# Refining an antibody against a Bradyrhizobium DUF6894 protein

The target is a DUF6894 domain-containing protein from Bradyrhizobium sp. The site spans a helical face, neighbouring strands and loops rich in acidic residues.

Target sequence: MPRYFFNVYHDRALIDDEGEELPDKHTAWKEATMTTGQMLQSMDGSFLPGTEWRLEVTDEFANPLYVIHVIAEKPR

Starting antibody Fv: VH: QVQLQQPGSELVRPGASVKLSCKASGYTFIKAKFHWVKQRPGQGLEWIGNIDVANGNTNYNEKFKRKATLTVDTSSNTAYMELSSLTSEDSAVYFCTVSGSDYWGQGTSVTVSS VL: DVVMTQTPLSLPVSLGDQASISCRSSQSLSPEEIFLRFHWYLQKPGQSPKLLIYKISRRASGVPDRFSGSGSGTDFTLKISRVEAEDLGVYFCSQRFDYLQTFGGGTKLEIK

Predicted complex (target, then binder):
């Protein structure tokens, strides 16, 4: 079963050195979207406007497969 | 498909050293690290340290930094932990695991006896 | 050092009961670090530990849905909605801070 890695970049890089066995890259995309939602929820307001949150999915060979960017803005 | 093979037991004398092995068979993960965990009889789990398969870099729990030495032989997919200056407090089961998986070896029971 | 404190140390139950196991960390970590690196393991008698719940609440492959995990910050809970005989053993929580992995002291689930 393929292994996918979920790196998170916010105030620092949190590199996934464990990974997760998932049947295919489409399941890895579903996992990435669920993770993004849960992480934003768990931050409880510490994700400030003007900053970026980024999640990168790679395969076991470090090839990038997906990137989710979350950008918060305060319009003026 | 991935298996971690460890010897079942080792009987050693106080003051001696022992080198424990953990052979991975099946797929070798490029980003994998081998971890070692100590469990004394009837006790909880203590993380000893890890070693990166790709470059041999190690991290140790400070408690074990002077007790354990981790190495890896990439040609045989085998991780090693050497325990030095053995005392009765080192009598335990020692597990290996691989980072990013739920694969655990069956453990090696080390008995330190005079 | 990060200390993981589990309660109770021993949990006698009847089959079919709900069981609840608590794990508390001595330090609060970033939400990302907690979420990605907080896990539960089950060690059945005579066996190696096996991954049960990962990333706080996700069941490992083959783990039945009567197991659920929750928590945030420093407080985490594992629940078994209806205890079965195969659930007996010692449960450990685990948290990683940087490279250092820390296990809770364990909770023995046993039939009374």

All structures and binding effects here are computed predictions, not measurements. Numbering is sequential along each chain, and residues without a heavy-chain or light-chain label belong to the target. Each mutant is built on and compared with the baseline, the best design so far.

## Heavy-chain D52Y; light-chain F35N

Heavy-chain D52 has no stable contact, while light-chain F35 rests against target T35, Q38 and M39. Would these replacements hurt the binder's grip?

Prediction: No, binding should hold about steady, and the baseline stays. The tyrosine finds no partner. The asparagine hydrogen-bonds to Q38 and S42, but bonds to E18 and E20 disappear elsewhere, perhaps cancelling the gain.

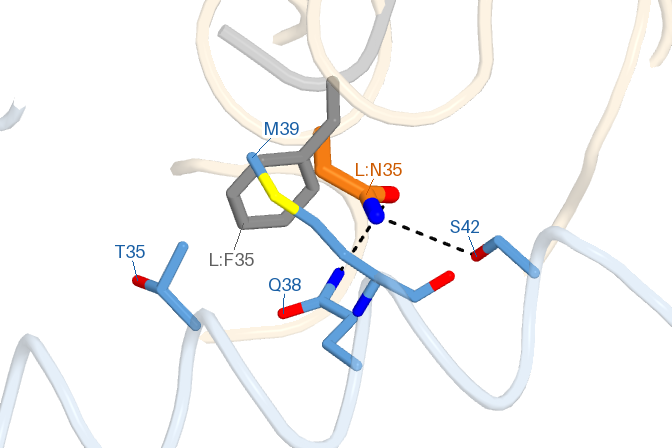
Light-chain F35N near target T35, Q38, M39 and S42, with the old side chain gray, the new one orange and the target blue. Throughout, dashed lines are the polar contacts of just the one model drawn; the discussion ignores those that don't recur across predictions.

## Light-chain R37W, S57R, Y99N and Q101P

Of these four light-chain residues, only R37 holds the target, hydrogen-bonding to the I15 backbone. If all four were replaced, would binding suffer?

Prediction: No, binding would improve, and this becomes the baseline. The tryptophan lies against L14 and E18, and the new arginine hydrogen-bonds to Q38. Either could explain the gain; the other two replacements make no lasting contact.

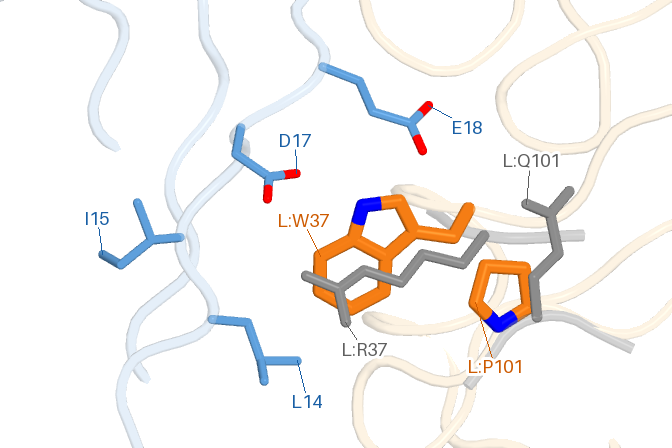
Light-chain R37W and Q101P with target L14, I15, D17 and E18.

## Heavy-chain S99N; light-chain Y54E and R57P

Heavy-chain S99 grazes target R3 and E18. Light-chain Y54 hydrogen-bonds to E20, and light-chain R57 to Q38. Is this mutant bad news for binding?

Prediction: Yes, binding suffers badly. The asparagine settles against R3 and E18, but both hydrogen bonds go. The glutamate also puts negative charge beside E20, which probably repels it.

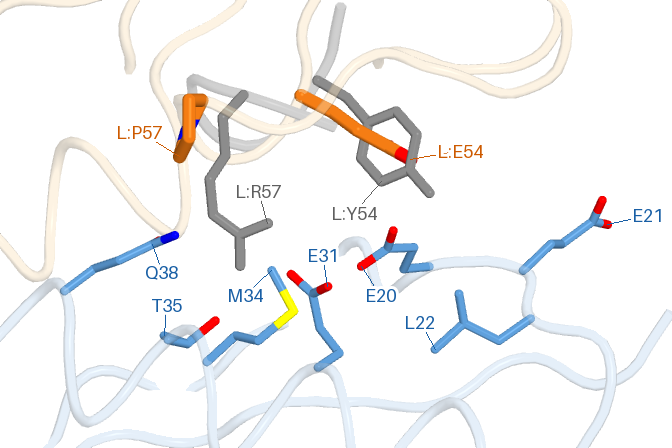
Light-chain Y54E and R57P with target E20, E21, E31 and Q38.

## Heavy-chain Y103V; light-chain H39R and R57Y

Heavy-chain Y103 hydrogen-bonds to target E21, light-chain H39 to E18, and light-chain R57 to Q38. Is this set beneficial, detrimental or neutral?

Prediction: Detrimental, so the baseline stays. The valine and arginine find no steady partners, and the new tyrosine only leans on Q38. Losing three polar links probably outweighs the contacts gained elsewhere.

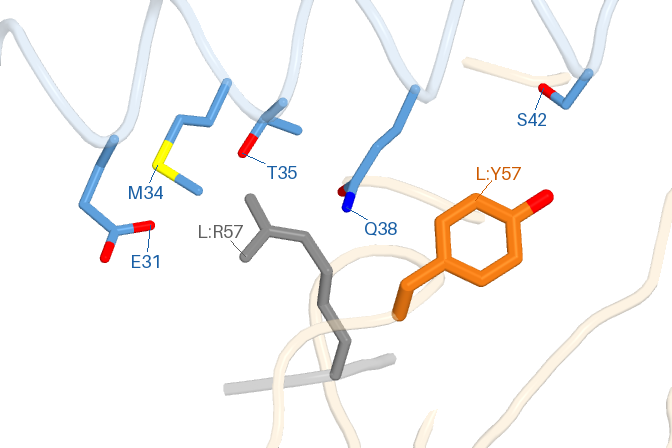
Light-chain R57Y with target M34, T35 and Q38.

## Heavy-chain D52Y and D102E; light-chain F35N

Heavy-chain D52 is unpaired, heavy-chain D102 forms a salt bridge with target R3 near E21, and light-chain F35 touches F6, T35 and M39. Good idea or bad idea?

Prediction: Good idea; affinity rises, and all three carry forward. The tyrosine now hydrogen-bonds to D17, the glutamate keeps the R3 bridge, and the asparagine bonds to S42. Two of these replacements were neutral together earlier, so the changed baseline or the longer acid may make the difference.

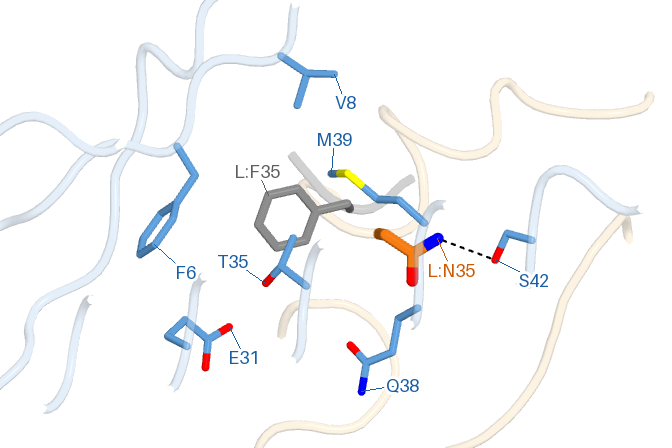
Light-chain F35N with target F6, Q38, M39 and S42.

## Heavy-chain E102M; light-chain E32P and E33Q

Heavy-chain E102 pairs with target R3, and light-chain E33 with R12. Light-chain E32 touches V8, M39 and M43 and hydrogen-bonds to W53. Does this mutant bind less effectively?

Prediction: Yes, far less effectively. The proline and glutamine keep some nonpolar contact, but both salt bridges and the W53 bond vanish, and the binder shifts. The target's arginines appear to want acidic partners.

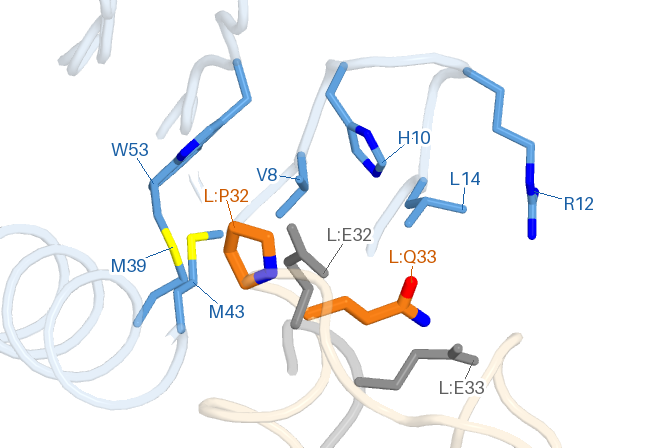
Light-chain E32P and E33Q with target V8, R12, M39 and W53.

## Light-chain E32R and W37F

Light-chain E32 bonds to target W53, while light-chain W37 covers L14 and E18. Would these replacements loosen the grip?

Prediction: Yes, they would weaken binding sharply. The arginine gains a salt bridge with D11 but gives up W53, and the neighbouring bridge to R12 breaks. The smaller phenylalanine loses L14. One new charge pair seemingly cannot repay these losses.

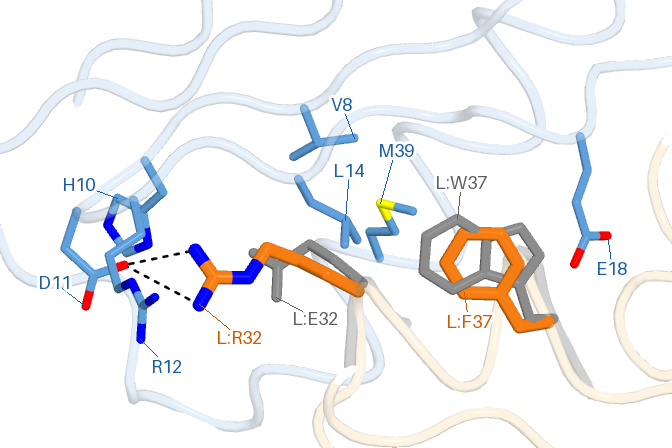
Light-chain E32R and W37F with target V8, D11, L14 and E18.

## Heavy-chain E102G; light-chain E33I and W37F

Heavy-chain E102 and light-chain E33 pair with target R3 and R12, and light-chain W37 lies on L14 and E18. Would binding suffer in this mutant?

Prediction: Yes, severely. The isoleucine still touches L14, but neither it nor glycine can form a salt bridge, and the phenylalanine keeps only E18. Lost charge pairing and reduced ring coverage may both contribute.

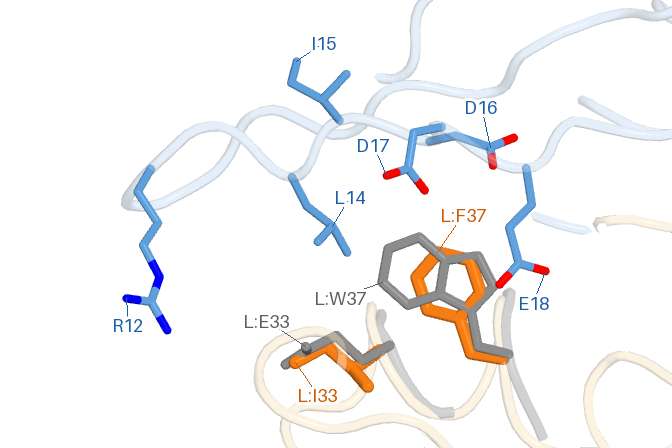
Light-chain W37F and E33I with target R12, L14 and E18.

## Heavy-chain Y52N and E102D; light-chain N35F

Heavy-chain Y52 hydrogen-bonds to target D17, heavy-chain E102 pairs with R3, and light-chain N35 bonds to S42. Is this combination bad news?

Prediction: Yes, binding falls steeply. The aspartate preserves the R3 bridge, so the lost D17 and S42 bonds are likelier causes. The phenylalanine touches F6, V8, T35 and M39, apparently without compensating.

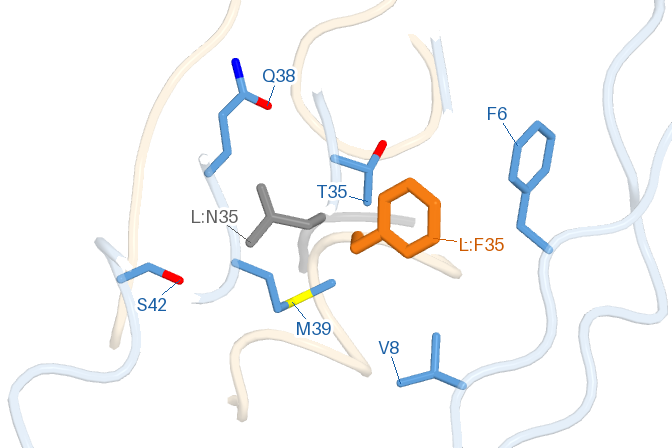
Light-chain N35F with target F6, V8, M39 and S42.

## Light-chain N35F and W37Y

Light-chain N35 touches target Q38 and M39 and bonds to S42; light-chain W37 covers L14 and E18. Which label fits: beneficial, detrimental or neutral?

Prediction: Strongly detrimental. The tyrosine reaches the I15 backbone but leaves L14, while the phenylalanine has no polar group for S42. Either loss could matter.

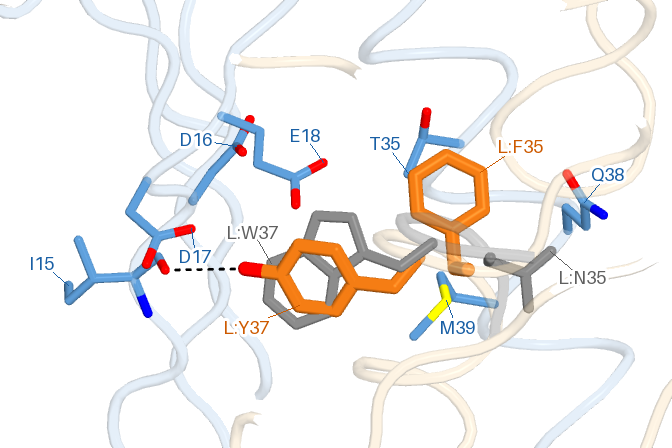
Light-chain W37Y and N35F with target I15, E18, T35 and M39.

## Light-chain F97L and N99Y

Neither light-chain F97 nor light-chain N99 has a stable target contact. Is replacing them a good idea or a bad one?

Prediction: A good one; affinity rises, giving a new baseline. The leucine makes no steady contact, while the tyrosine hydrogen-bonds to the I15 backbone and rests on D17, making it the likelier contributor. The starting design had this tyrosine without those contacts, so its value seems to depend on its surroundings.

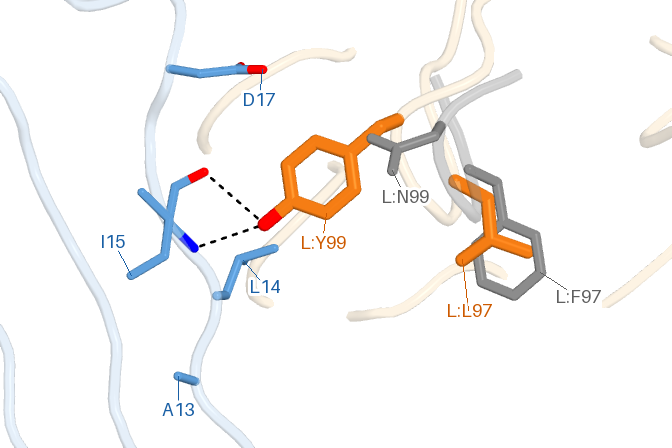
Light-chain N99Y and F97L with target I15 and D17.

## Heavy-chain Y27D, Y52T and G100I; light-chain K55H

Heavy-chain Y27 hydrogen-bonds to target E21, while heavy-chain Y52 and G100 only brush the target. Light-chain K55 bridges E20 and E31. Do these replacements make the binder less effective?

Prediction: Yes, much less. The isoleucine's backbone bonds to E18, but the aspartate and threonine are unpaired. Histidine, shorter than lysine and mostly uncharged, loses both salt bridges, plausibly a major cost.

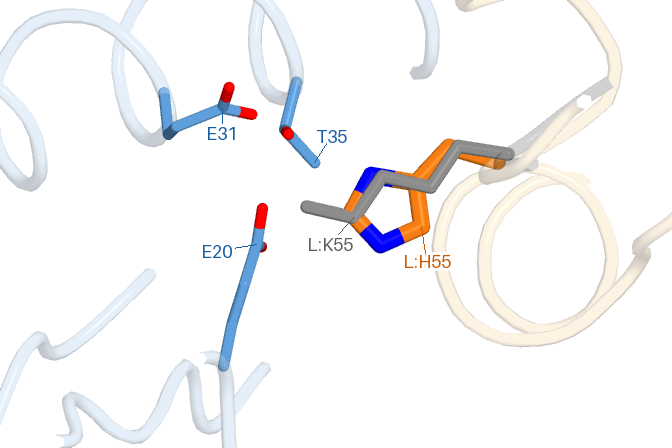
Light-chain K55H with target E20, E31 and T35.

## Heavy-chain Y27F; light-chain R58G and R96K

Heavy-chain Y27 bonds to target E21. Light-chain R58 bridges E31, touches M34 and bonds to Q38, while light-chain R96 bridges D17 and E18. Would this mutant hurt the grip?

Prediction: Yes, binding would weaken greatly. The lysine retains both bridges, so suspicion falls on the glycine, which abandons the helix, and the phenylalanine, which lacks the hydroxyl for E21.

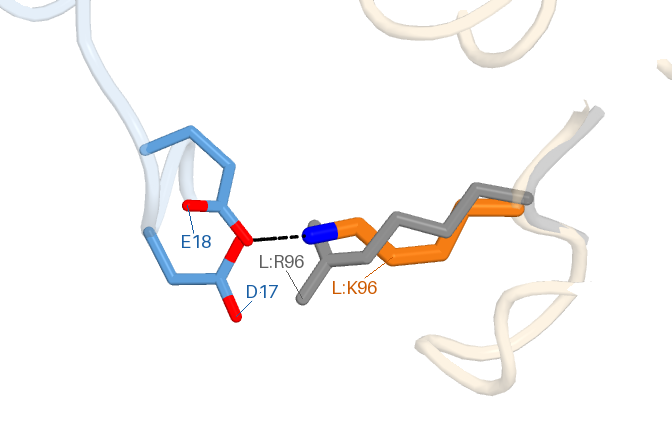
Light-chain R96K with target D17 and E18.

## Light-chain N35Y and Y99G

Light-chain N35 hydrogen-bonds to target S42, and light-chain Y99 holds I15 and D17. If both were replaced, would binding suffer?

Prediction: Yes, heavily. The new tyrosine contacts F6, V8, T35 and M39 but misses S42, and the glycine releases the loop. The binder shifts, perhaps from added bulk in one place and lost support in the other.

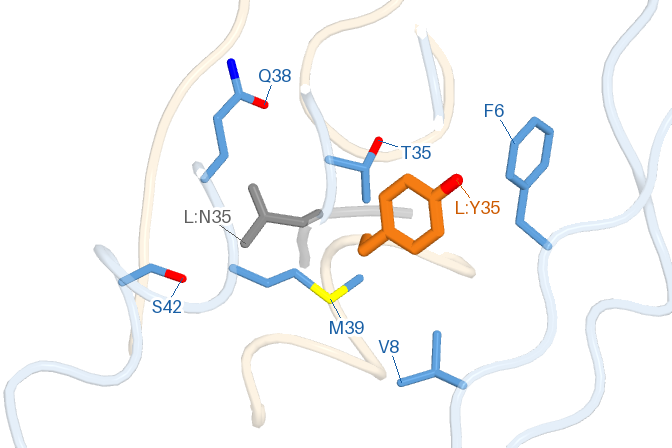
Light-chain N35Y with target F6, V8, M39 and S42.

## Light-chain L36K and R58V

Light-chain L36 rests on target M39, and light-chain R58 engages E31, M34 and Q38. Are these replacements bad news?

Prediction: Yes, binding suffers greatly. No reliable binding arrangement emerges, so contacts cannot explain the result. Placing charge near methionine and removing the partner of E31 are both possible causes.

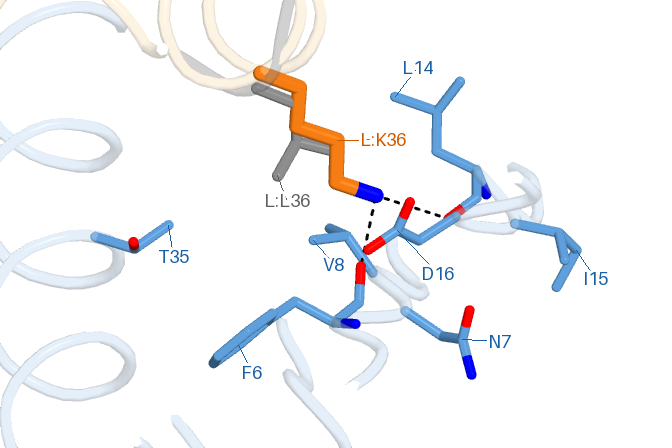
Light-chain L36K with target F6, V8, L14 and D16.

## What this target wants

The best design is the F97L and N99Y baseline, predicted to bind far better than the start. Overall it carries heavy-chain D52Y and D102E, plus light-chain F35N, R37W, S57R, F97L and Q101P.

Final sequences: VH: QVQLQQPGSELVRPGASVKLSCKASGYTFIKAKFHWVKQRPGQGLEWIGNIYVANGNTNYNEKFKRKATLTVDTSSNTAYMELSSLTSEDSAVYFCTVSGSEYWGQGTSVTVSS VL: DVVMTQTPLSLPVSLGDQASISCRSSQSLSPEEINLWFHWYLQKPGQSPKLLIYKIRRRASGVPDRFSGSGSGTDFTLKISRVEAEDLGVYFCSQRLDYLPTFGGGTKLEIK

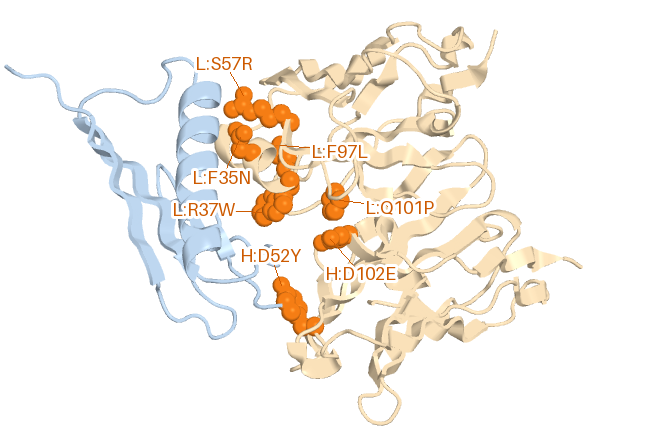
The final complex, with the target pale blue, the binder pale orange and side chains that differ from the start as orange spheres.

The predictions favor matched charges. Heavy-chain K33 and light-chain R96 pair with target D17 and E18, light-chain K55 with E20 and E31, and light-chain R58 with E31. Light-chain E33 supplies an acid for R12. An acid at heavy-chain 102 also looks preferable, although its R3 bridge is absent from the final model.

They also favor hydrogen-bonding side chains: light-chain E32 for H10 and W53, light-chain N35 for S42, light-chain R57 for Q38, light-chain Y99 for the I15 backbone, and heavy-chain Y27 for E21. For nonpolar contact, light-chain W37 covers L14 and light-chain L36 meets M39.

Because the replacements came in groups, individual effects remain uncertain. Still, the predictions argue against removing charged partners, placing an acid beside target E20, shrinking light-chain W37, or putting an aromatic ring back at light-chain 35 in the improved design.